Biochemist: The target is a DUF1842 domain-containing protein from Oxalobacteraceae.

Target sequence: MSQLFTAVYEVNSAVDGGPTLRLNLVVDGRNDSVVGHVQLDDFSGASKAISVRGHHVEIDGDQPMQAIVLAGTPTIFPCKDEDPSAFQLLMVLPTAWKDGQVCYKMSFGKSAPRVLEIHDGIARAVMQVAN

Starting minibinder: NIEKQAEKIAKAMMQHKGFQKLLKEAVKEVKKEEEEEEEEEEEEEEELEELMRFFSKNLAKFLKKYLKKNQ

Predicted structure:
């Protein structure tokens, strides 16, 4: 039985004025695969986007958790200094694909990349239904 | 010592073979899309180690928050 579903998360920093990350993911429960795209919005209204691929895995324990690891590179190259050049994300969801905690890195440019690191992302599910 | 316990659990999870495979695949996906030079062997190890440190630090922090919430 194959189960595909769309999961949309909004990831905010714990501090006001931090960037907002939006994850638009298609999850394959049978393949443990995840694909989608990620959109970063800063307070100035600039928006950056990058396509991602990754996996989800259940972490065993007294209360099992879902871990999602995503990686992304630009689909259209070459990237300019202000464009995203790399992305890595870890998201841990303690219950049922709803809310969780996120850390991620987004790199911009190639030669001397500027890196945005977020350590205290809070994810909330916006939509978790097949479209 | 919740902090010590959380760090110990995060370290054990980062040493889990399934989790290590997931992280290694994530690094390969990034390098594959960049189409970089043949320096991949050494840079891949260095990038993987850096990524594992970043995730390990944050995973320990996430577990600490989770353990506090369950008290």
């Amino acid at each position: 039985m194959s189960q595909l579903f769309t999961a949309v998360y909004e990831v905010n920093s714990a501090v006001d004025g931090g960037p907002t990350l939006r994850l638009n993911l298609v999850v394959d429960g049978r393949n443990d695969s995840v694909v989608g795209h990620v959109q970063l919005d800063d307070f100035s209204g600039a928006s950056k986007a990058i396509s991602v691929r990754g996996h989800h895995v259940e972490i065993d324990g007294d209360q099992p958790m879902q871990a999602i690891v995503l990686a992304g590179t630009p689909t259209i190259f070459p990237c300019k200094d202000e464009d995203p050049s790399a992305f890595q994300l870890l998201m841990v969801l303690p219950t049922a694909w709803k809310d969780g905690q996120v850390c991620y890195k987004m790199s911009f440019g190639k030669s001397a990349p500027r890196v945005l690191e977020i350590h205290d992302g809070i994810a909330r599910a916006v939509m978790q239904v097949a479209n | 010592n919740i902090e010590k316990q959380a760090e110990k659990i995060a370290k054990a999870m980062m040493q889990h073979k399934g989790f290590q495979k997931l992280l290694k695949e994530a690094v390969k996906e990034v390098k594959k899309e960049e189409e970089e030079e043949e320096e991949e062997e050494e840079e891949e190890e260095e990038e993987l180690e850096e990524l594992m440190r970043f995730f390990s630090k944050n995973l320990a922090k996430f577990l600490k928050k989770y353990l506090k919430k369950n008290q």

Structural biologist: All the structures and binding effects here come from computation rather than measurement.

Biochemist: With the starting binder as our reference, what does the substitution F19R do?

Structural biologist: Predicted binding is reduced. Phe19, on binder helix 2, rests against target Ala67 and Leu90. The arginine design has no reliable placement, but a charge probably suits that nonpolar patch poorly.

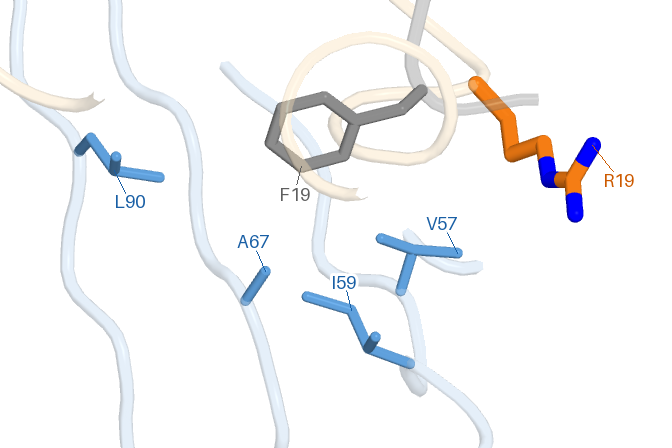
F19R overlaid on the earlier pose near target Ala67 and Leu90, with the old side chain gray, the new orange and target residues blue. Dashes in these pictures mark polar contacts in a single prediction; some don't hold up in repeat predictions, and the text doesn't count them.

Biochemist: What about E25K, E50P and L59A together?

Structural biologist: The calculation disfavors them and leaves the pose uncertain. In the reference, binder Glu25 hydrogen-bonds to target His55, Leu59 grazes the target, and Glu50 makes no lasting contact. Proline may disrupt helix 3, though no substitution can be singled out.

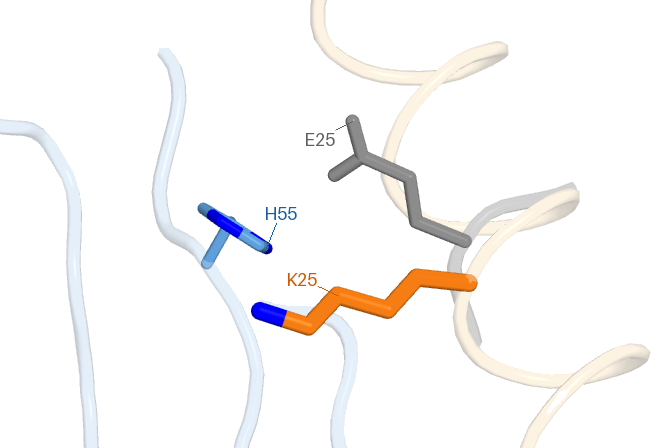
E25K beside target His55.

Biochemist: And F54K, F62M and Y66F?

Structural biologist: This design is less likely to bind, by the model. The original helix 3 rings cover target residues including Tyr104, Val92 and Pro94, and binder Tyr66 hydrogen-bonds to target Gln63. Losing aromatic surface and a hydroxyl could matter, but no dependable pose emerges.

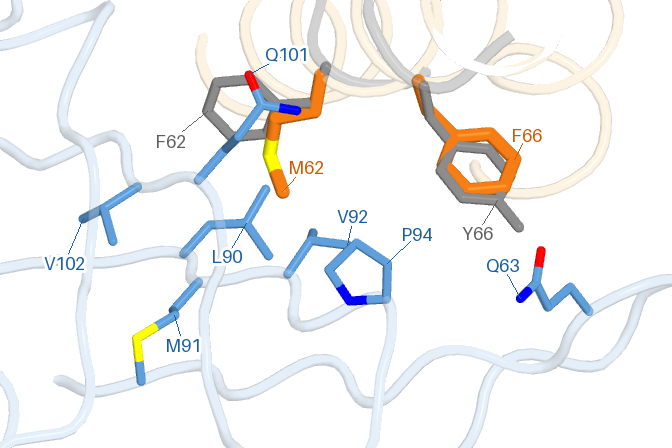
F62M and Y66F overlaid on the earlier pose near target Gln63, Val92 and Pro94.

Biochemist: How does F54W fare?

Structural biologist: Predicted binding is essentially unchanged, so the reference stays. Binder Phe54 lies on target Cys103, Tyr104, Lys105 and His119. Tryptophan leaves His119, reaches target Gln88 through Leu90 and hydrogen-bonds to Glu117. The binder shifts and loses some helix 2 contacts, perhaps canceling the gains.

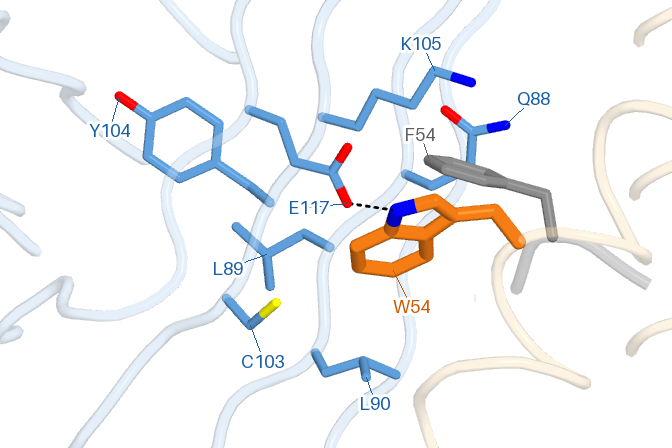
F54W near target Gln88 and Glu117, with the old binder overlaid on the new pose.

Biochemist: And F54L?

Structural biologist: It is disfavored by the calculation, with no trustworthy pose. Leucine is still hydrophobic, so I infer that the target surface around Tyr104 prefers a broad ring.

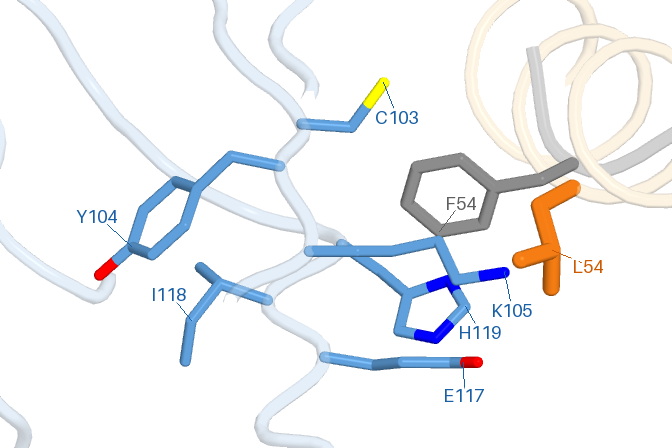
F54L overlaid on the earlier pose near target Cys103, Tyr104 and His119.

Biochemist: What happens with L59W?

Structural biologist: Predicted binding falls. Leu59, on binder helix 3, only brushes target Leu90 and Val92. There may be too little room for tryptophan, although its placement is uncertain.

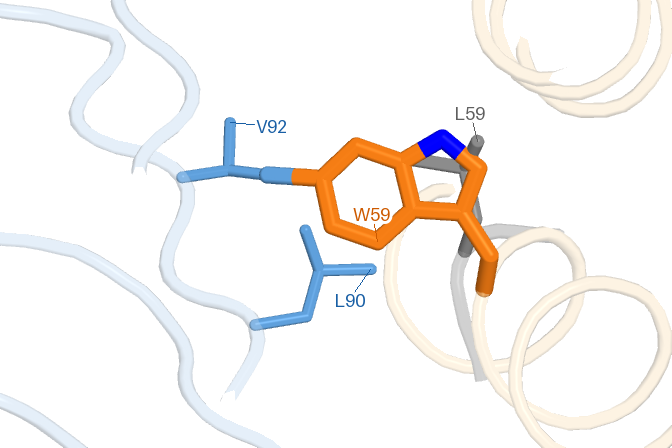
L59W beside target Leu90 and Val92.

Biochemist: What about G18K?

Structural biologist: Predicted binding is greatly improved, and this becomes the reference. Gly18, on binder helix 2, has no stable contact, whereas lysine lies against target His55 and forms a salt bridge with Asp32. That charge pairing plausibly anchors the helix. Binder Met13 and His16 also gain contact with target Val57, though Glu25 and Asn58 of the binder lose hydrogen bonds.

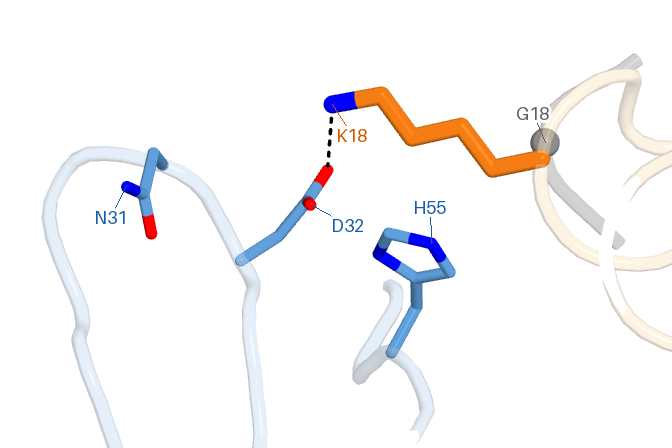
G18K near target Asp32 and His55, with the old binder overlaid on the new pose.

Biochemist: What does F55Y do from there?

Structural biologist: The calculation strongly disfavors it. Phe55, on binder helix 3, sits against target Gln88, Leu89, Leu90 and Cys103. Tyrosine trades Gln88 and Cys103 for Val69, while binder Lys18 and Phe19 lose target His55. Accommodating the hydroxyl seems to disturb packing elsewhere.

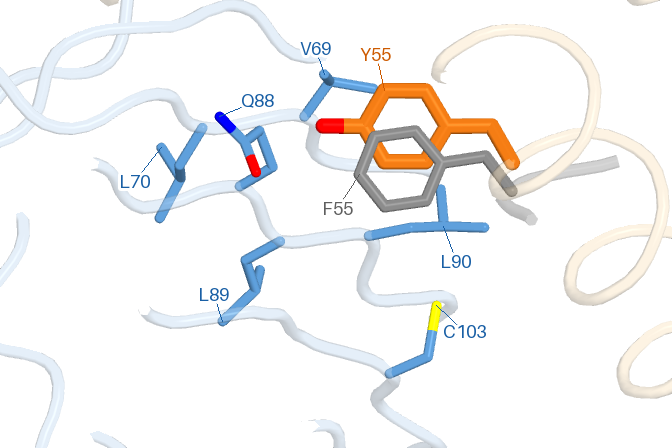
F55Y among target Val69, Gln88, Leu90 and Cys103.

Biochemist: And A26H?

Structural biologist: By the model, binding is much less likely. Ala26, on binder helix 2, just reaches target Ala71. Histidine may crowd this particular interface, but there is no reliable pose to check.

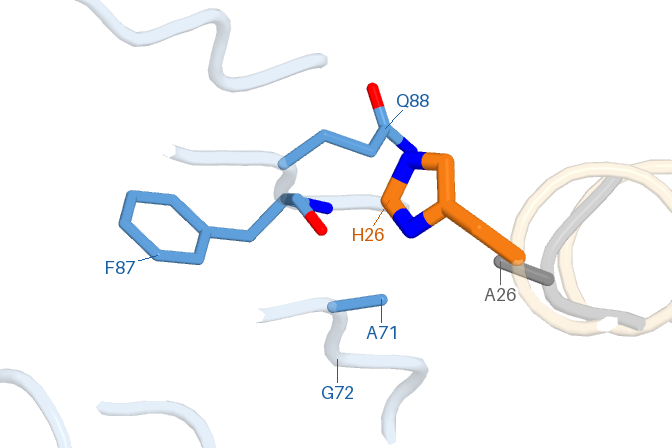
A26H overlaid on the earlier pose near target Ala71 and Gln88.

Biochemist: How about F19I, F55Y and F62L?

Structural biologist: Predicted binding drops sharply, and the pose is unresolved. These binder phenylalanines cover target strand residues including Val69, Leu90 and Val92. F55Y is already disfavored alone, so the others' share is unclear.

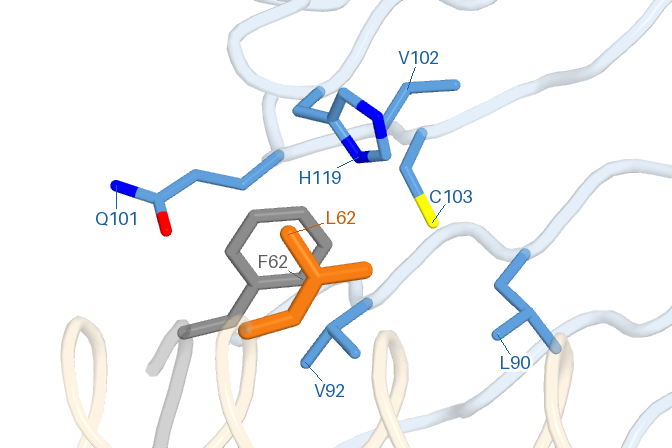
F62L near target Val92, Gln101 and Cys103.

Biochemist: And E34M, F55Y and L63I?

Structural biologist: They are heavily disfavored by the calculation. Binder Met34 engages target Lys110, which glutamate only skims, and Ile63 keeps leucine's contact with target Met65. Binder Tyr55 hydrogen-bonds to the target's Leu89 backbone. Yet binder Lys18 and Phe19 again lose target His55, which may outweigh the new bonds.

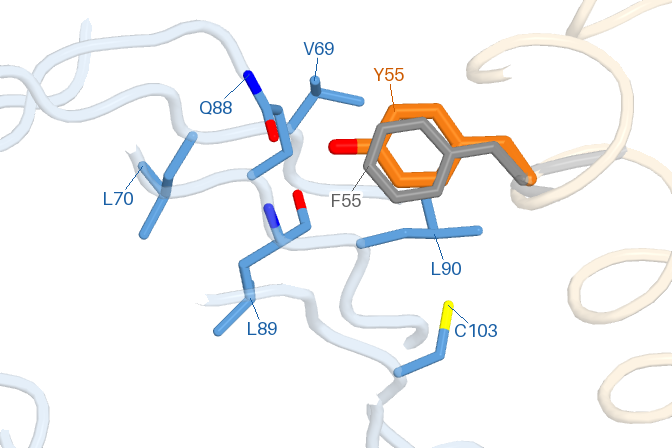
F55Y near target Val69, Gln88 and Leu89.

Biochemist: What does F54W do in this reference?

Structural biologist: Predicted binding is greatly reduced. Binder Phe54 now also touches target Glu117, while the tryptophan design has no convincing placement. Perhaps the shift that accommodates it in the starting binder conflicts with the binder's Lys18 anchor.

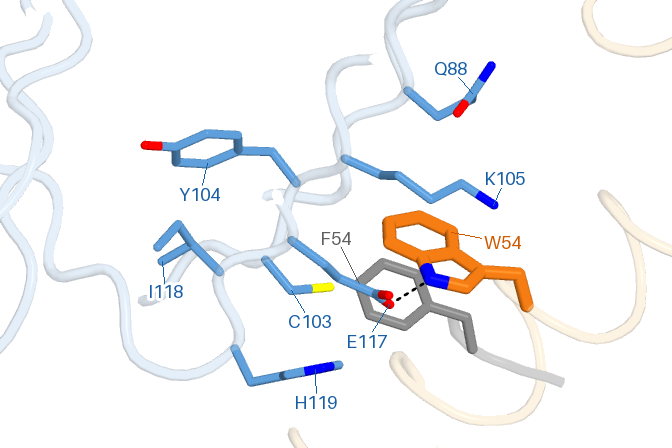
F54W near target Tyr104, Glu117 and His119.

Biochemist: What about E33A, E35G and K61R?

Structural biologist: The calculation favors them, and all three enter the reference. On binder helix 2, Ala33 touches target Phe77 less than glutamate does, and loop position 35 still has no steady partner. Arg61, on helix 3, keeps lysine's hydrogen bond to the target's His119 backbone. These contacts don't explain the gain.

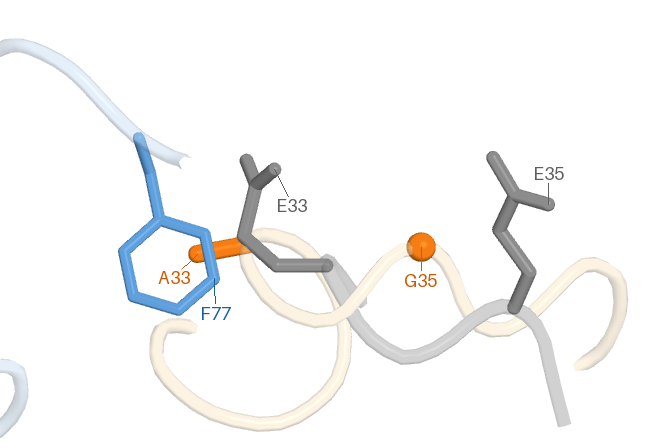
E33A and E35G with target Phe77.

Biochemist: And F19I, A26H and L67I?

Structural biologist: Predicted binding is about the same, so none is kept. Binder Ile19 retains target Val57 and Val69 but loses His55 and Ala67. Binder His26 meets target Ala71 and Gly72 and hydrogen-bonds to Gln88, while binder position 67 remains unengaged. The smaller residue at 19 might let histidine fit, but the reference has changed too.

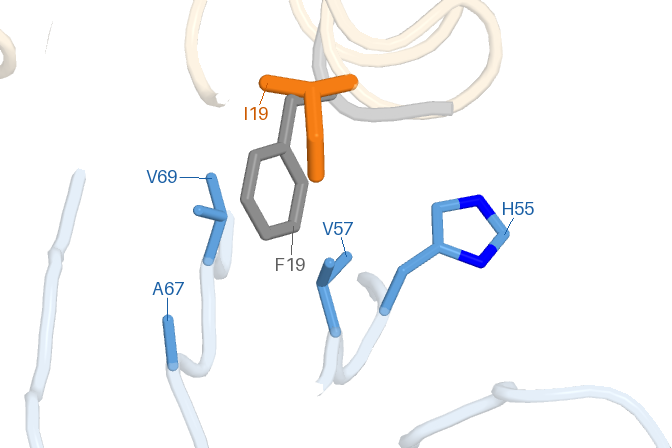
F19I among target His55, Val57, Ala67 and Val69.

Biochemist: How do F54W, F55Y and F62L fare together?

Structural biologist: The model makes this design far less likely to bind. Binder Trp54 hydrogen-bonds to target Glu117, and Tyr55 to the target's Leu70 backbone. However, binder Tyr55 and Leu62 both lose target Cys103. Added polar bonds apparently cannot replace the phenylalanines' fit.

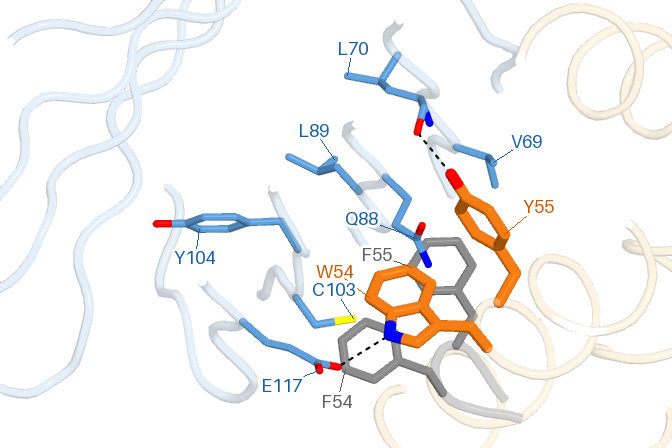
F54W and F55Y near target Leu70, Cys103 and Glu117.

Biochemist: And F62L alone?

Structural biologist: It is strongly disfavored by the calculation. Leucine keeps target Gln101, Val102 and Cys103 but loses Val92, and binder Lys18 and Phe19 lose target His55. The ring's reach probably helps seat the whole binder.

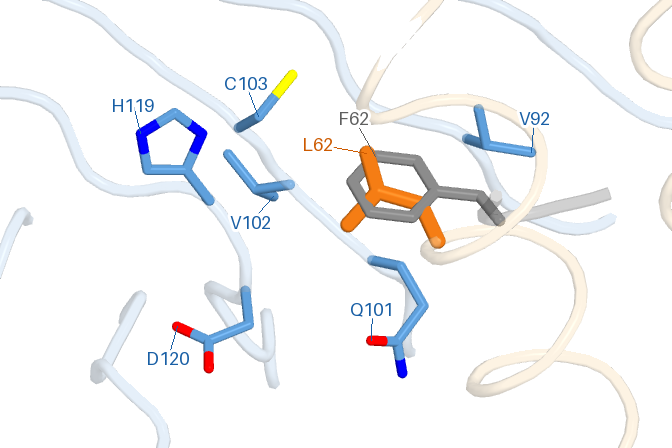
F62L beside target Val92, Gln101, Val102 and Cys103.

Biochemist: What does M13V do?

Structural biologist: Predicted binding hardly changes, and the reference keeps methionine. On binder helix 1, valine holds target Ile59 but gives up Val57, suggesting that the extra reach is dispensable.

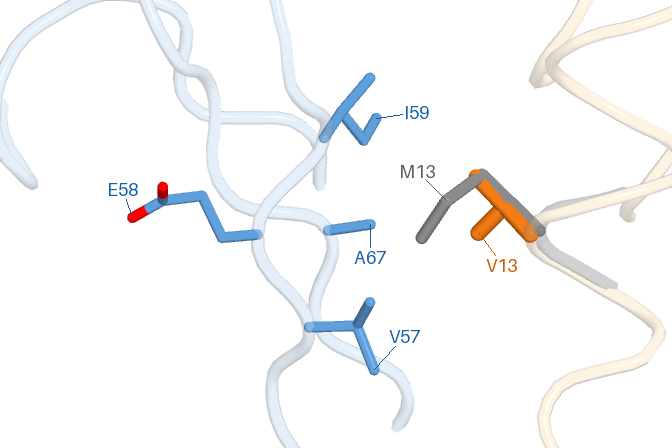
M13V near target Val57 and Ile59.

Biochemist: How about L51I?

Structural biologist: The calculation has no clear preference, so leucine stays. Either side chain on binder helix 3 rests against target Gln88, consistent with their similar size. A salt bridge appears between binder Glu25 and target Arg53, without evident benefit.

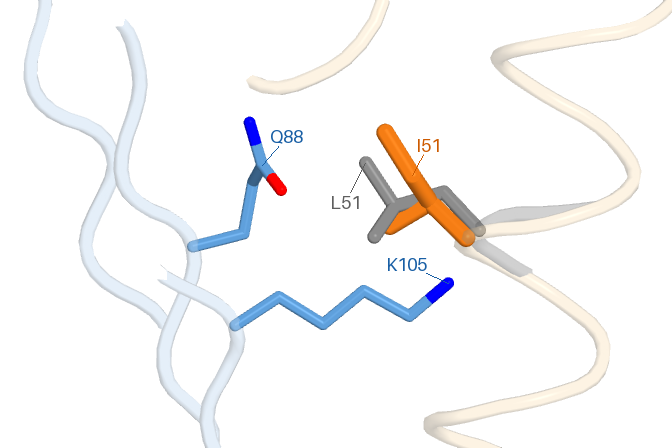
L51I near target Gln88 and Lys105.

Biochemist: And L51Y?

Structural biologist: Predicted binding is much reduced. Tyrosine keeps the contact with target Gln88 and adds a hydrogen bond to it, so the contacts leave the loss unexplained. Its bulk may be costly.

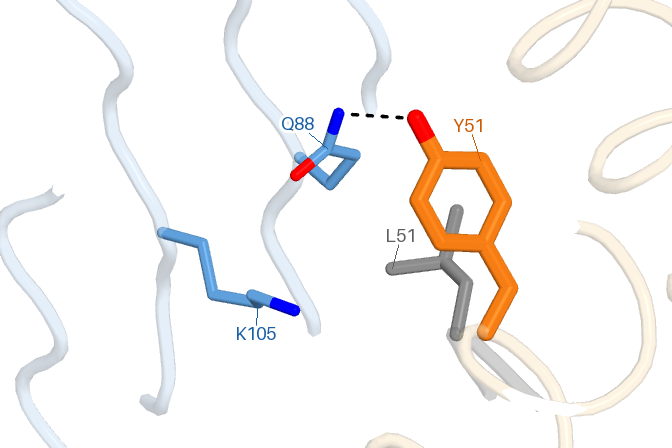
L51Y near target Gln88 and Lys105.

Biochemist: Which design comes out best overall?

Structural biologist: The one carrying G18K, E33A, E35G and K61R. Its interface is confidently modelled, and predicted binding is greatly improved over the start.

Its sequence: NIEKQAEKIAKAMMQHKKFQKLLKEAVKEVKKAEGEEEEEEEEEEEELEELMRFFSKNLARFLKKYLKKNQ

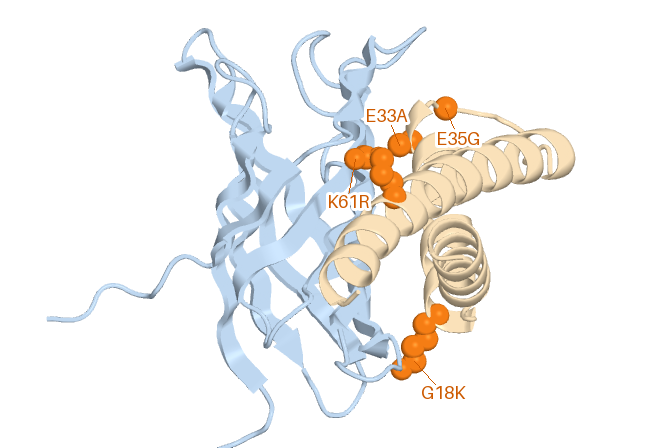
The final complex, with the target pale blue, the binder pale orange and side chains that differ from the start as orange spheres.

Biochemist: So what does this target want from a binder?

Structural biologist: The predictions favor closely fitted hydrophobic side chains across the target's strands. Binder positions 54, 55 and 62 do best as phenylalanines, clustered around target Cys103. Binder Phe19 and Leu22 cover the patch around target Val69, and Tyr66 reaches target Pro94. Among polar contacts, the clearest preference is binder Lys18 paired with target Asp32. Binder Arg61 bonds to the target backbone, but its support comes only alongside Ala33 and Gly35.

On the binder, keep position 19 nonpolar, and use moderate hydrophobic side chains at 13 and 51, where valine and isoleucine respectively are tolerated. Avoid tyrosine at 51 or 55, leucine at 54 or 62, and tryptophan at 59. Trp54 and His26 are tolerated only in some settings, and an extra hydrogen bond alone is no reason to expect better binding.